The target was a bacterial glutaredoxin: MAKVLTYTVDYCPYCKKAKALLRDKGVDFEDIDITANEDEMREKLSGITGGRTTVPQIFINGVHVGGYTDLKALNDSGKLDEMLAQ

The starting antibody Fv, numbered sequentially along its heavy (HC) and light (LC) chains, was: VH: EVQLVQSGAEVKKPGSSVKVSCKASGGSFRNNGISWVRQAPGQGLEWMGVIVIFYGTTDYAQKFQGRVTITADESTSTAYMELSSLRSEDTAVYYCARGSREGGDNGLAYWGQGTLVTVSS VL: NFMLTQPHSVSESPGKTVTISCTRSSGSFGYAHAQWYQQRPGSAPTTVIYRNSNRPSGVPDRFSGSIDSSSNSASLTISGLKTEDEADYYCQSSDESSIYAVFGGGTKLTVL

Predicted structure:
Amino acid sequence: MAKVLTYTVDYCPYCKKAKALLRDKGVDFEDIDITANEDEMREKLSGITGGRTTVPQIFINGVHVGGYTDLKALNDSGKLDEMLAQ
Amino acid sequence: EVQLVQSGAEVKKPGSSVKVSCKASGGSFRNNGISWVRQAPGQGLEWMGVIVIFYGTTDYAQKFQGRVTITADESTSTAYMELSSLRSEDTAVYYCARGSREGGDNGLAYWGQGTLVTVSS
Amino acid sequence: NFMLTQPHSVSESPGKTVTISCTRSSGSFGYAHAQWYQQRPGSAPTTVIYRNSNRPSGVPDRFSGSIDSSSNSASLTISGLKTEDEADYYCQSSDESSIYAVFGGGTKLTVL
């Protein structure tokens, strides 16, 4: 089963959309809410994403998928279902 | 700590517009949202809309769609709410509010002092 | 969109316990959490509960919050009521997939 990880902040509209998409797919995911230490965590995100400081950021089985737009594109193409099947 | 200071009370005529300011201090301005909530005399709290400053994204309650514009100026750490085509029913105290860094979840941890807008002929 | 419904008023005697309900018309408080605000006359609201059950610093532990999935409701419970608790109380929540928010109609608490 796929391990899905999200990095989000409380006030982010795209974060809410990403989590809603994952919930609609029936996916259990771990949400790392960075709101309390946002500045530090955004720098760490840059390091693990190759330069991205924005949220949301989604990882599936340790592989960086990207943000909401990237997740939605994978879902629309059917590729997301393949990634979640492992 | 975080403080929100709003512009002073205004008296307006029907059909005009009002623009209320909300200056934030203490904490990061960019890393949160600023919401606007109003309260008519003797009535409850009514959510009007929000700006998420980092993204420049707004969302408005349908009741105000087309009449409300929420903006922010990062250089002055100030958010604005403009309400147009004012009617007597728009007489209310207008609050700005923002979430806490520790647990926002669209909650409103810090509130401005409120701005009374009176719309009368 | 969704609605939050609260009783218009509640009353109880000093030292007793009161519970104020907030029913959500659609969506879930498990995904979009409830907040509770206290408002005394002439003052801006202040937060007493956030994220369903957490208290901000300075809020007495006699204030508690909970949710009930079966009735899709949130509750603010105030034990050991004091006359200073007399105020209007509002629940608030957001949409599950956006930053859109809604307040309940408010509940006037009278301490007799």

All structures and outcomes were computed, and none was confirmed by experiment.

## Candidate 1

The first candidate combined HC p.Asn31Thr, p.Phe54Trp and p.Arg101Trp. The predicted verdict was an impaired binder. Originally, HC Asn31 hydrogen-bonded to target Tyr11 and Asp39, HC Phe54 rested against target Arg42, and HC Arg101 shared a backbone hydrogen bond with target Ala36. The variant could not be placed reliably, leaving the cause open, and the start remained the working design.

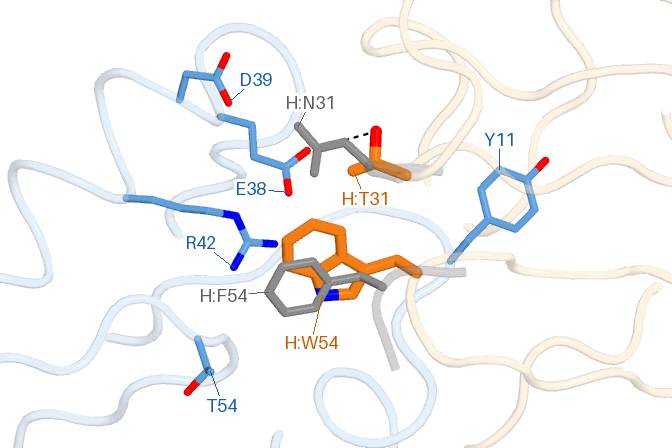
HC p.Asn31Thr and p.Phe54Trp are shown near target Tyr11, Asp39 and Arg42, with old side chains gray, new ones orange and target residues blue. Only one of the repeated predictions is pictured each time, with dashes for its possible hydrogen bonds; the description keeps to bonds found in a majority of the models.

## Candidate 2

With HC p.Gly103Ser plus LC p.Glu96Asp and p.Ile99Asn, predicted affinity decreased. LC Glu96 had made a backbone hydrogen bond to target Arg23, and LC Ile99 had leaned on target Pro13. Polar asparagine may have suited that nonpolar ring poorly, but no dependable structure emerged.

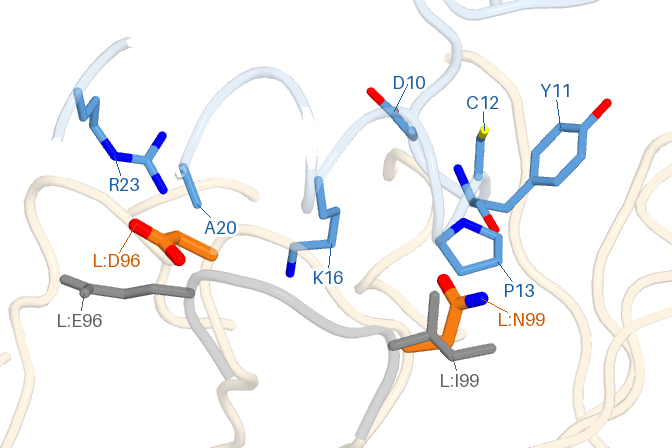
LC p.Ile99Asn and p.Glu96Asp are overlaid on the earlier pose near target Pro13 and Arg23.

## Candidate 3

Taken alone, HC p.Gly104Ser was predicted to bind about as tightly as the working design, and was not kept. The hydrogen bond to target Asp10 survived, probably because it used the backbone. A new salt bridge from HC Asp105 to target Lys16 brought no evident benefit.

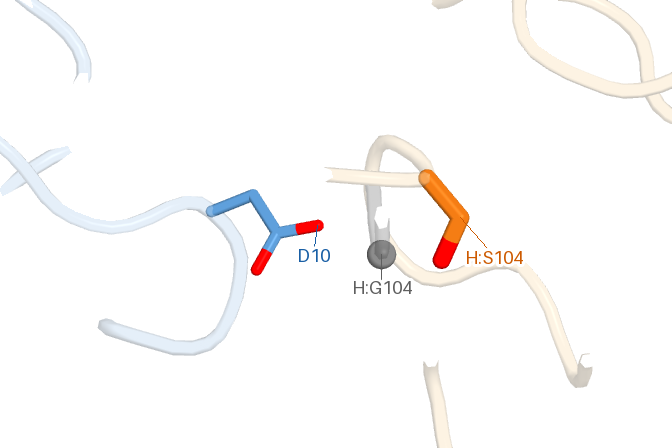
HC p.Gly104Ser is shown beside target Asp10.

## Candidate 4

Next came HC p.Asn31Arg, p.Phe54Ile and p.Gly103Leu with LC p.Ile99Phe. The computed verdict was weaker binding. The replaced residues had reached across target Asp10, Tyr11, Pro13 and the helix bearing Glu38, Asp39 and Arg42. With the new pose uncertain, no single mutation could be blamed.

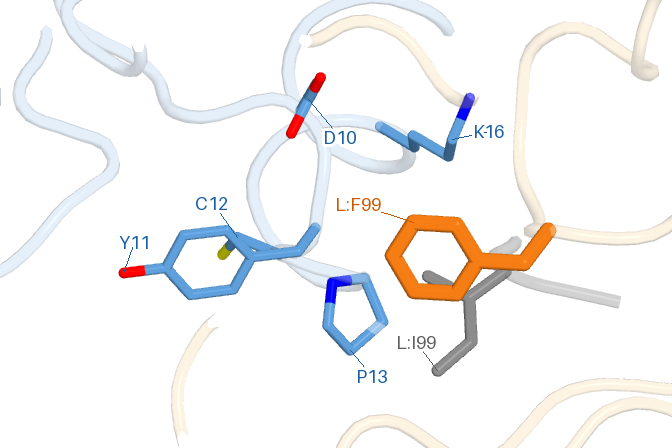
LC p.Ile99Phe is shown near target Tyr11, Cys12 and Pro13.

## Candidate 5

Expected affinity for the HC p.Phe54Ile, p.Gly103Leu and p.Asn106Ser variant decreased. HC Gly103 had only grazed target Asp10, while HC Asn106 had hydrogen-bonded to target Lys16. Losing glycine's flexibility or asparagine's reach could have mattered, although the complex was too uncertain to tell.

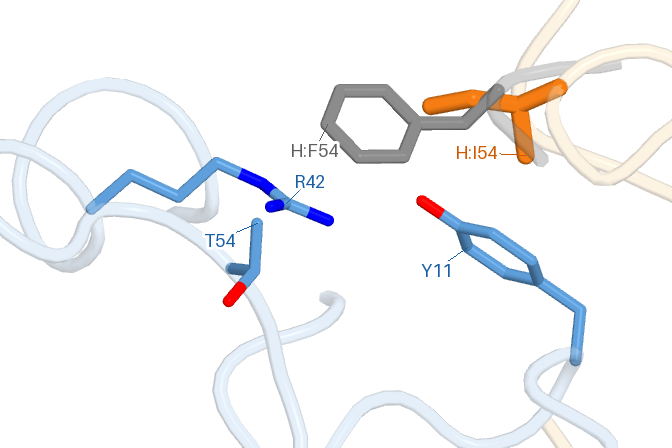
HC p.Phe54Ile is shown near target Tyr11, Arg42 and Thr54.

## Candidate 6

On its own, HC p.Asn32Phe was predicted to bind less tightly than the working design. The asparagine had scarcely met target Tyr11, yet the variant had no convincing placement. The bulky ring may have disturbed its own loop.

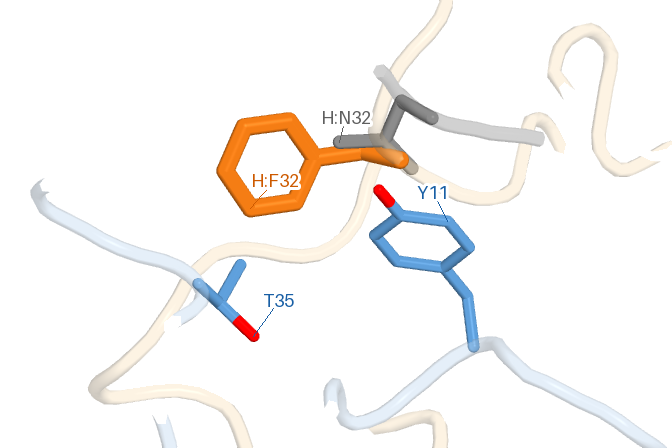
HC p.Asn32Phe is shown near target Tyr11 and Thr35.

## Candidate 7

This candidate joined HC p.Asn31Arg and p.Asp105Pro with LC p.Ser94Glu and p.Ile99Phe. The predicted verdict was a greatly improved binder, which became the working design.

HC Arg31 lay against target Tyr11 and formed salt bridges with target Glu38 and Asp39, which neutral asparagine could not do. LC Glu94 likewise turned a hydrogen bond to target Lys16 into a salt bridge. HC Pro105 settled against target Tyr11, whereas aspartate had only brushed target Asp10. LC Phe99 extended the contact from target Pro13 to Tyr11, Cys12 and Lys16.

HC Phe54 and Tyr55 also gained target Tyr11, while HC Val52, Phe54 and Tyr55 lost their respective contacts with target Pro13, Arg42 and Val55. Matched charges and broader packing plausibly outweighed those losses. The credit belonged to the set, since two of its mutations had also appeared in candidate 4.

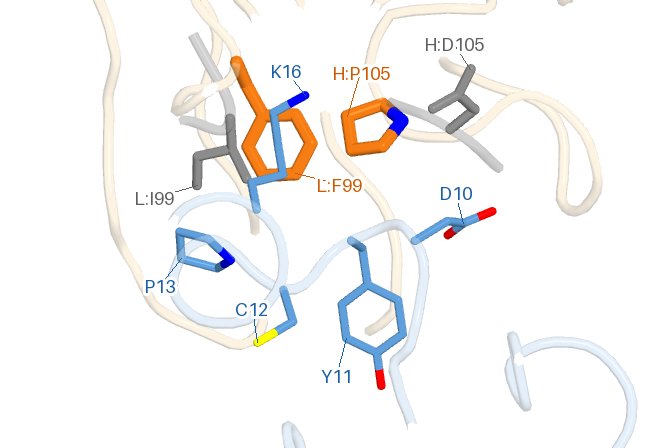
LC p.Ile99Phe and HC p.Asp105Pro are shown near target Tyr11, Pro13 and Lys16.

## Candidate 8

With HC p.Gly104Asn plus LC p.Glu94Tyr and p.Ser97Asp, modelled affinity fell sharply. HC Gly104 and LC Ser97 had made only glancing contacts, but LC Glu94 had paired with target Lys16. Removing that charge was a plausible cause, though no reliable pose supported this.

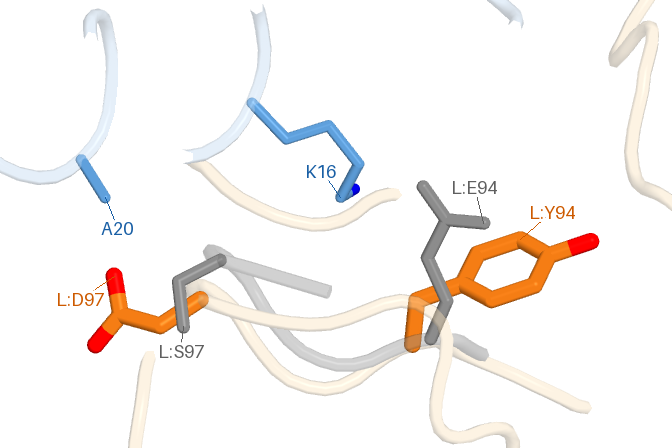
LC p.Ser97Asp and p.Glu94Tyr are overlaid on the earlier pose near target Lys16 and Ala20.

## Candidate 9

By itself, LC p.Phe99Asp was expected to bind far less tightly than the working design. Phenylalanine had covered target Tyr11, Cys12, Pro13 and Lys16, and without it the binding geometry became uncertain. A small, charged side chain probably matched this largely nonpolar patch badly, despite the nearby lysine.

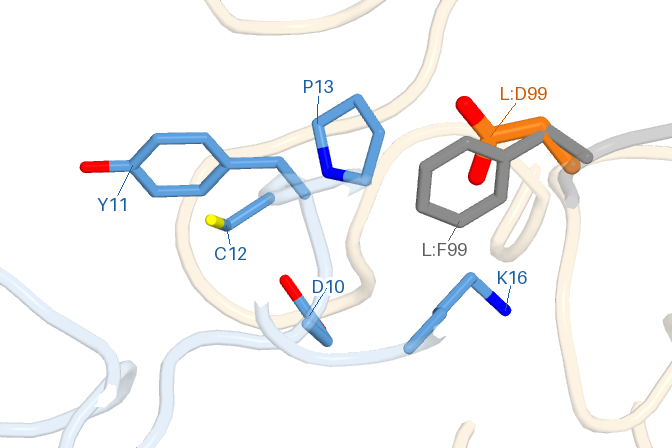
LC p.Phe99Asp is shown near target Tyr11, Pro13 and Lys16.

## Candidate 10

HC p.Arg31Ile was combined with LC p.Glu94Lys, p.Ser97Asp and p.Phe99Tyr. The predicted verdict was a severely impaired binder. Isoleucine removed the charge facing target Glu38 and Asp39, and LC Lys94 could have repelled target Lys16. Without a trustworthy structure, both explanations remained inferences.

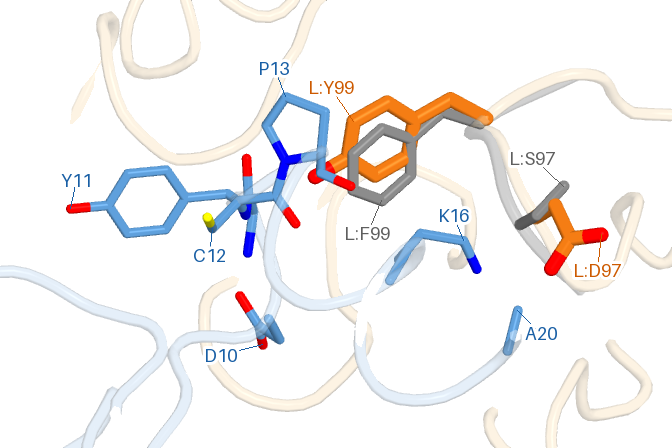
LC p.Phe99Tyr and p.Ser97Asp are overlaid on the earlier pose near target Pro13, Lys16 and Ala20.

## Candidate 11

The LC p.Asp95Leu variant's predicted affinity increased, and it became the working design. Both residues made the same backbone hydrogen bond to target Lys16, so the contacts did not explain the gain.

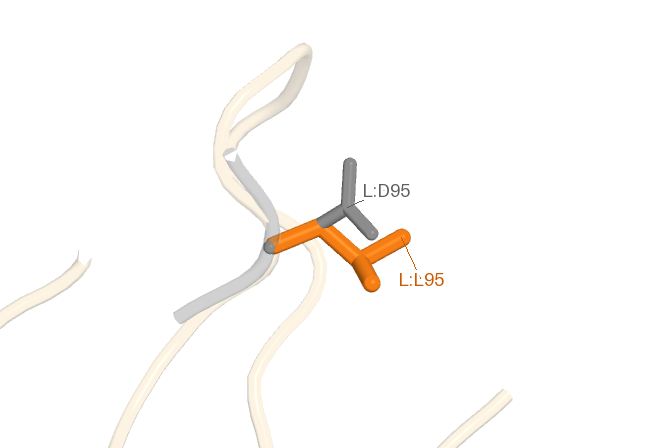
LC p.Asp95Leu is shown with no target residue close enough to draw.

## Candidate 12

HC p.Arg31Leu and p.Arg101His, together with LC p.Glu94Ser and p.Phe99Asp, were predicted to weaken binding greatly. HC Arg101 had hydrogen-bonded to the backbone of target Thr35. The new contacts were unresolved, but the set removed salt-bridge partners of target Glu38, Asp39 and Lys16 and repeated candidate 9's damaging mutation.

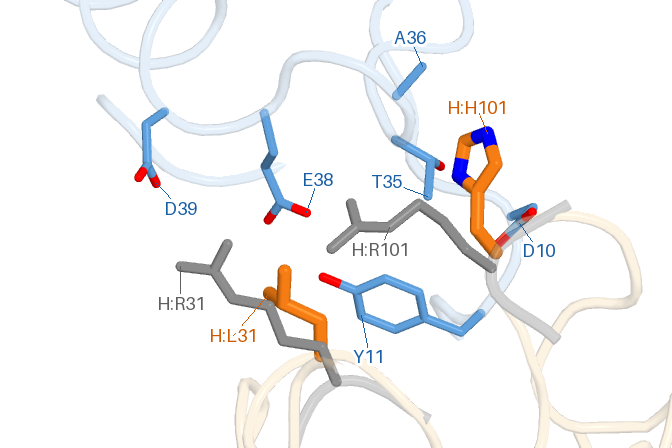
HC p.Arg31Leu and p.Arg101His are shown near target Thr35, Glu38 and Asp39.

## Candidate 13

This candidate carried HC p.Ile34Tyr, p.Phe54Ile and p.Gly107Ala. The computed verdict was an improved binder, and all three entered the working design.

HC Ile54 touched target Tyr11 as phenylalanine had, while HC positions 34 and 107 made no lasting target contact before or after. Elsewhere, HC Arg101 gained packing against target Thr35, and HC Gly104 regained its backbone hydrogen bond to target Asp10, suggesting an indirect adjustment of the loop. Ile54 had also featured in candidates 4 and 5, so their losses may have come from its companions or the earlier background.

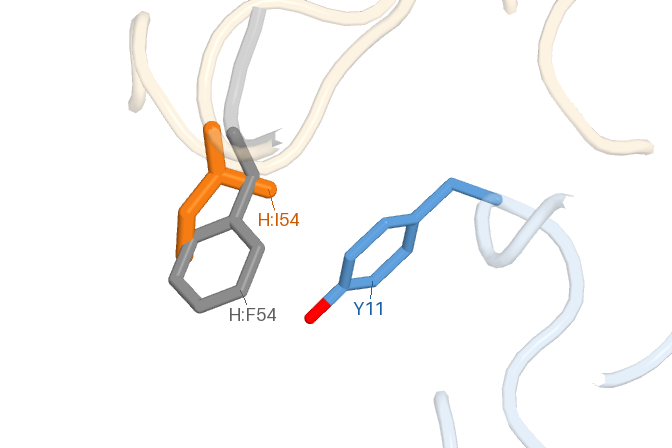
HC p.Phe54Ile is shown beside target Tyr11.

## Candidate 14

With HC p.Ile54Asn and p.Arg101Gly plus LC p.Arg51Tyr and p.Ser98Lys, expected affinity dropped steeply. LC Arg51 had lacked a steady partner, and LC Ser98 had made a backbone hydrogen bond to target Lys16. No firm pose emerged, but glycine could not replace HC Arg101's packing against target Thr35 or its salt bridge with target Glu38.

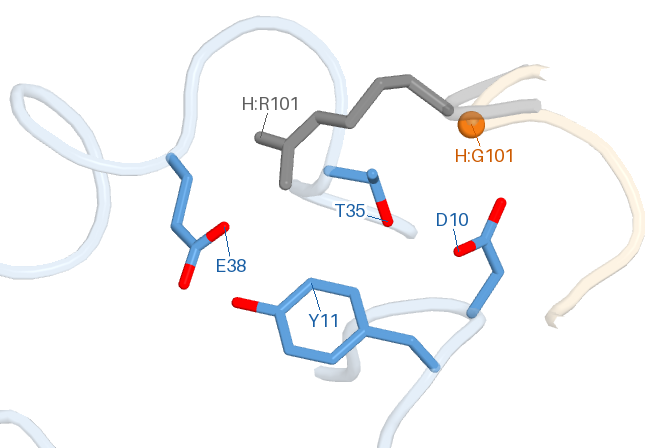
HC p.Arg101Gly is shown near target Thr35 and Glu38.

## Candidate 15

Taken alone, HC p.Thr57Ile was predicted to bind less tightly than the working design. Threonine had hardly reached target Pro13, whereas isoleucine pressed against both Pro13 and Tyr14. The added contact did not help, and the reason was unclear.

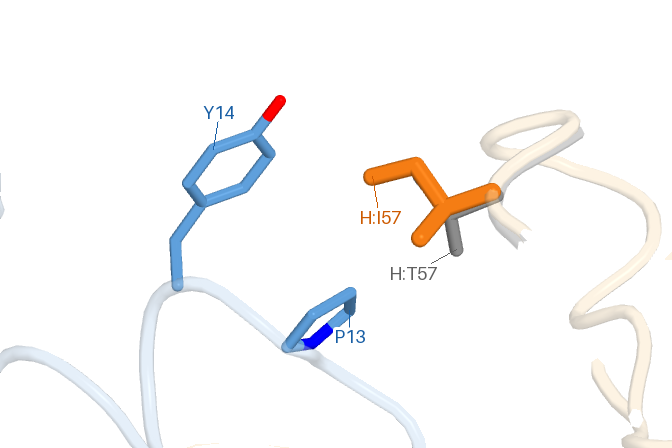
HC p.Thr57Ile is shown beside target Pro13 and Tyr14.

## Candidate 16

The only mutation here was HC p.Arg31Trp. The predicted verdict was a much poorer binder. Tryptophan still met target Tyr11 but lost the salt bridges to target Glu38 and Asp39, and HC Val52 also lost touch with that tyrosine. Aromatic bulk apparently could not replace positive charge.

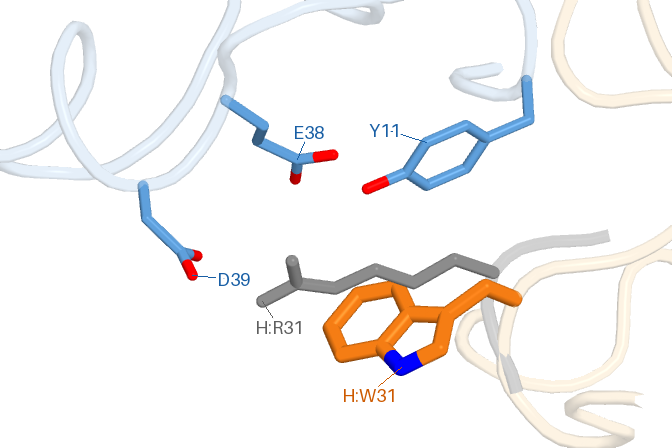
HC p.Arg31Trp is shown near target Tyr11, Glu38 and Asp39.

## Candidate 17

With HC p.Tyr55Trp, p.Arg101Leu and p.Gly103Tyr plus LC p.Glu94Asp, computed affinity decreased greatly. HC Tyr55 had spanned target Tyr11 through Tyr14. Larger rings may have crowded the site, leucine lacked a charge for target Glu38, and aspartate may have fallen short of target Lys16. The uncertain structure could not separate these possibilities.

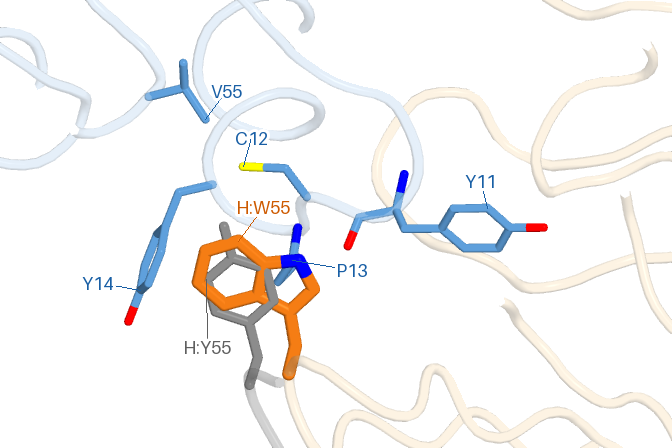
HC p.Tyr55Trp is shown near target Tyr11, Cys12, Pro13 and Tyr14.

## Candidate 18

On its own, LC p.Glu94Ser was expected to bind far less tightly than the working design. The salt bridge to target Lys16 reverted to a hydrogen bond, and HC Arg101 lost its packing against target Thr35. This reversal isolated one mutation from candidate 7 and suggested that its charge mattered.

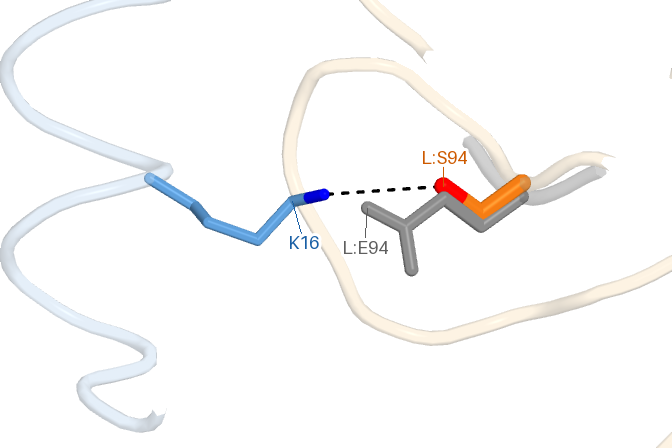
LC p.Glu94Ser is shown beside target Lys16.

## The resulting design

Candidate 13 was the best overall, with far better predicted binding than the start: VH: EVQLVQSGAEVKKPGSSVKVSCKASGGSFRRNGYSWVRQAPGQGLEWMGVIVIIYGTTDYAQKFQGRVTITADESTSTAYMELSSLRSEDTAVYYCARGSREGGPNALAYWGQGTLVTVSS VL: NFMLTQPHSVSESPGKTVTISCTRSSGSFGYAHAQWYQQRPGSAPTTVIYRNSNRPSGVPDRFSGSIDSSSNSASLTISGLKTEDEADYYCQSELESSFYAVFGGGTKLTVL

It carried HC p.Asn31Arg, p.Ile34Tyr, p.Phe54Ile, p.Asp105Pro and p.Gly107Ala, with LC p.Ser94Glu, p.Asp95Leu and p.Ile99Phe, and its interface was modelled with confidence.

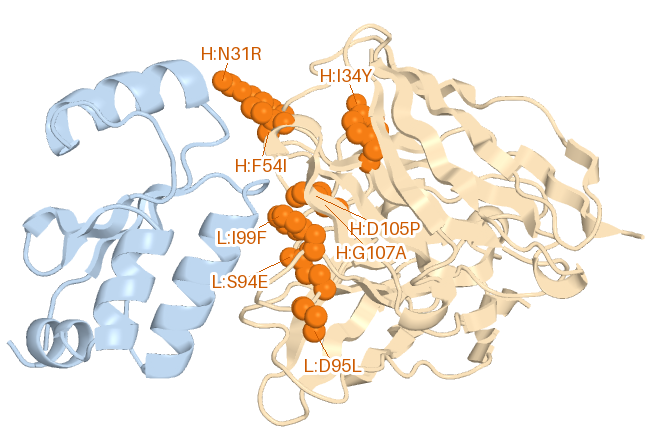
The final complex is shown with the target pale blue, the binder pale orange and side chains differing from the start as orange spheres.

The predictions favored nonpolar packing flanked by matched charges. Single mutations gave the clearest support to arginine at HC 31 facing target Glu38 and Asp39, glutamate at LC 94 facing target Lys16, and phenylalanine at LC 99 over target Tyr11, Cys12 and Pro13. Leucine was preferred to aspartate at LC 95, for no visible reason. HC Val52, Ile54, Tyr55 and Pro105 surrounded target Tyr11, and HC Arg101 reached target Thr35 and Glu38, though none was tested alone.

The predictions argued against removing the charge at HC 31 or LC 94, placing an acid at LC 99, or adding hydrophobic bulk at HC 32 or 57. Every set that replaced HC Arg101 or Gly103 also fared worse, making both prudent to keep.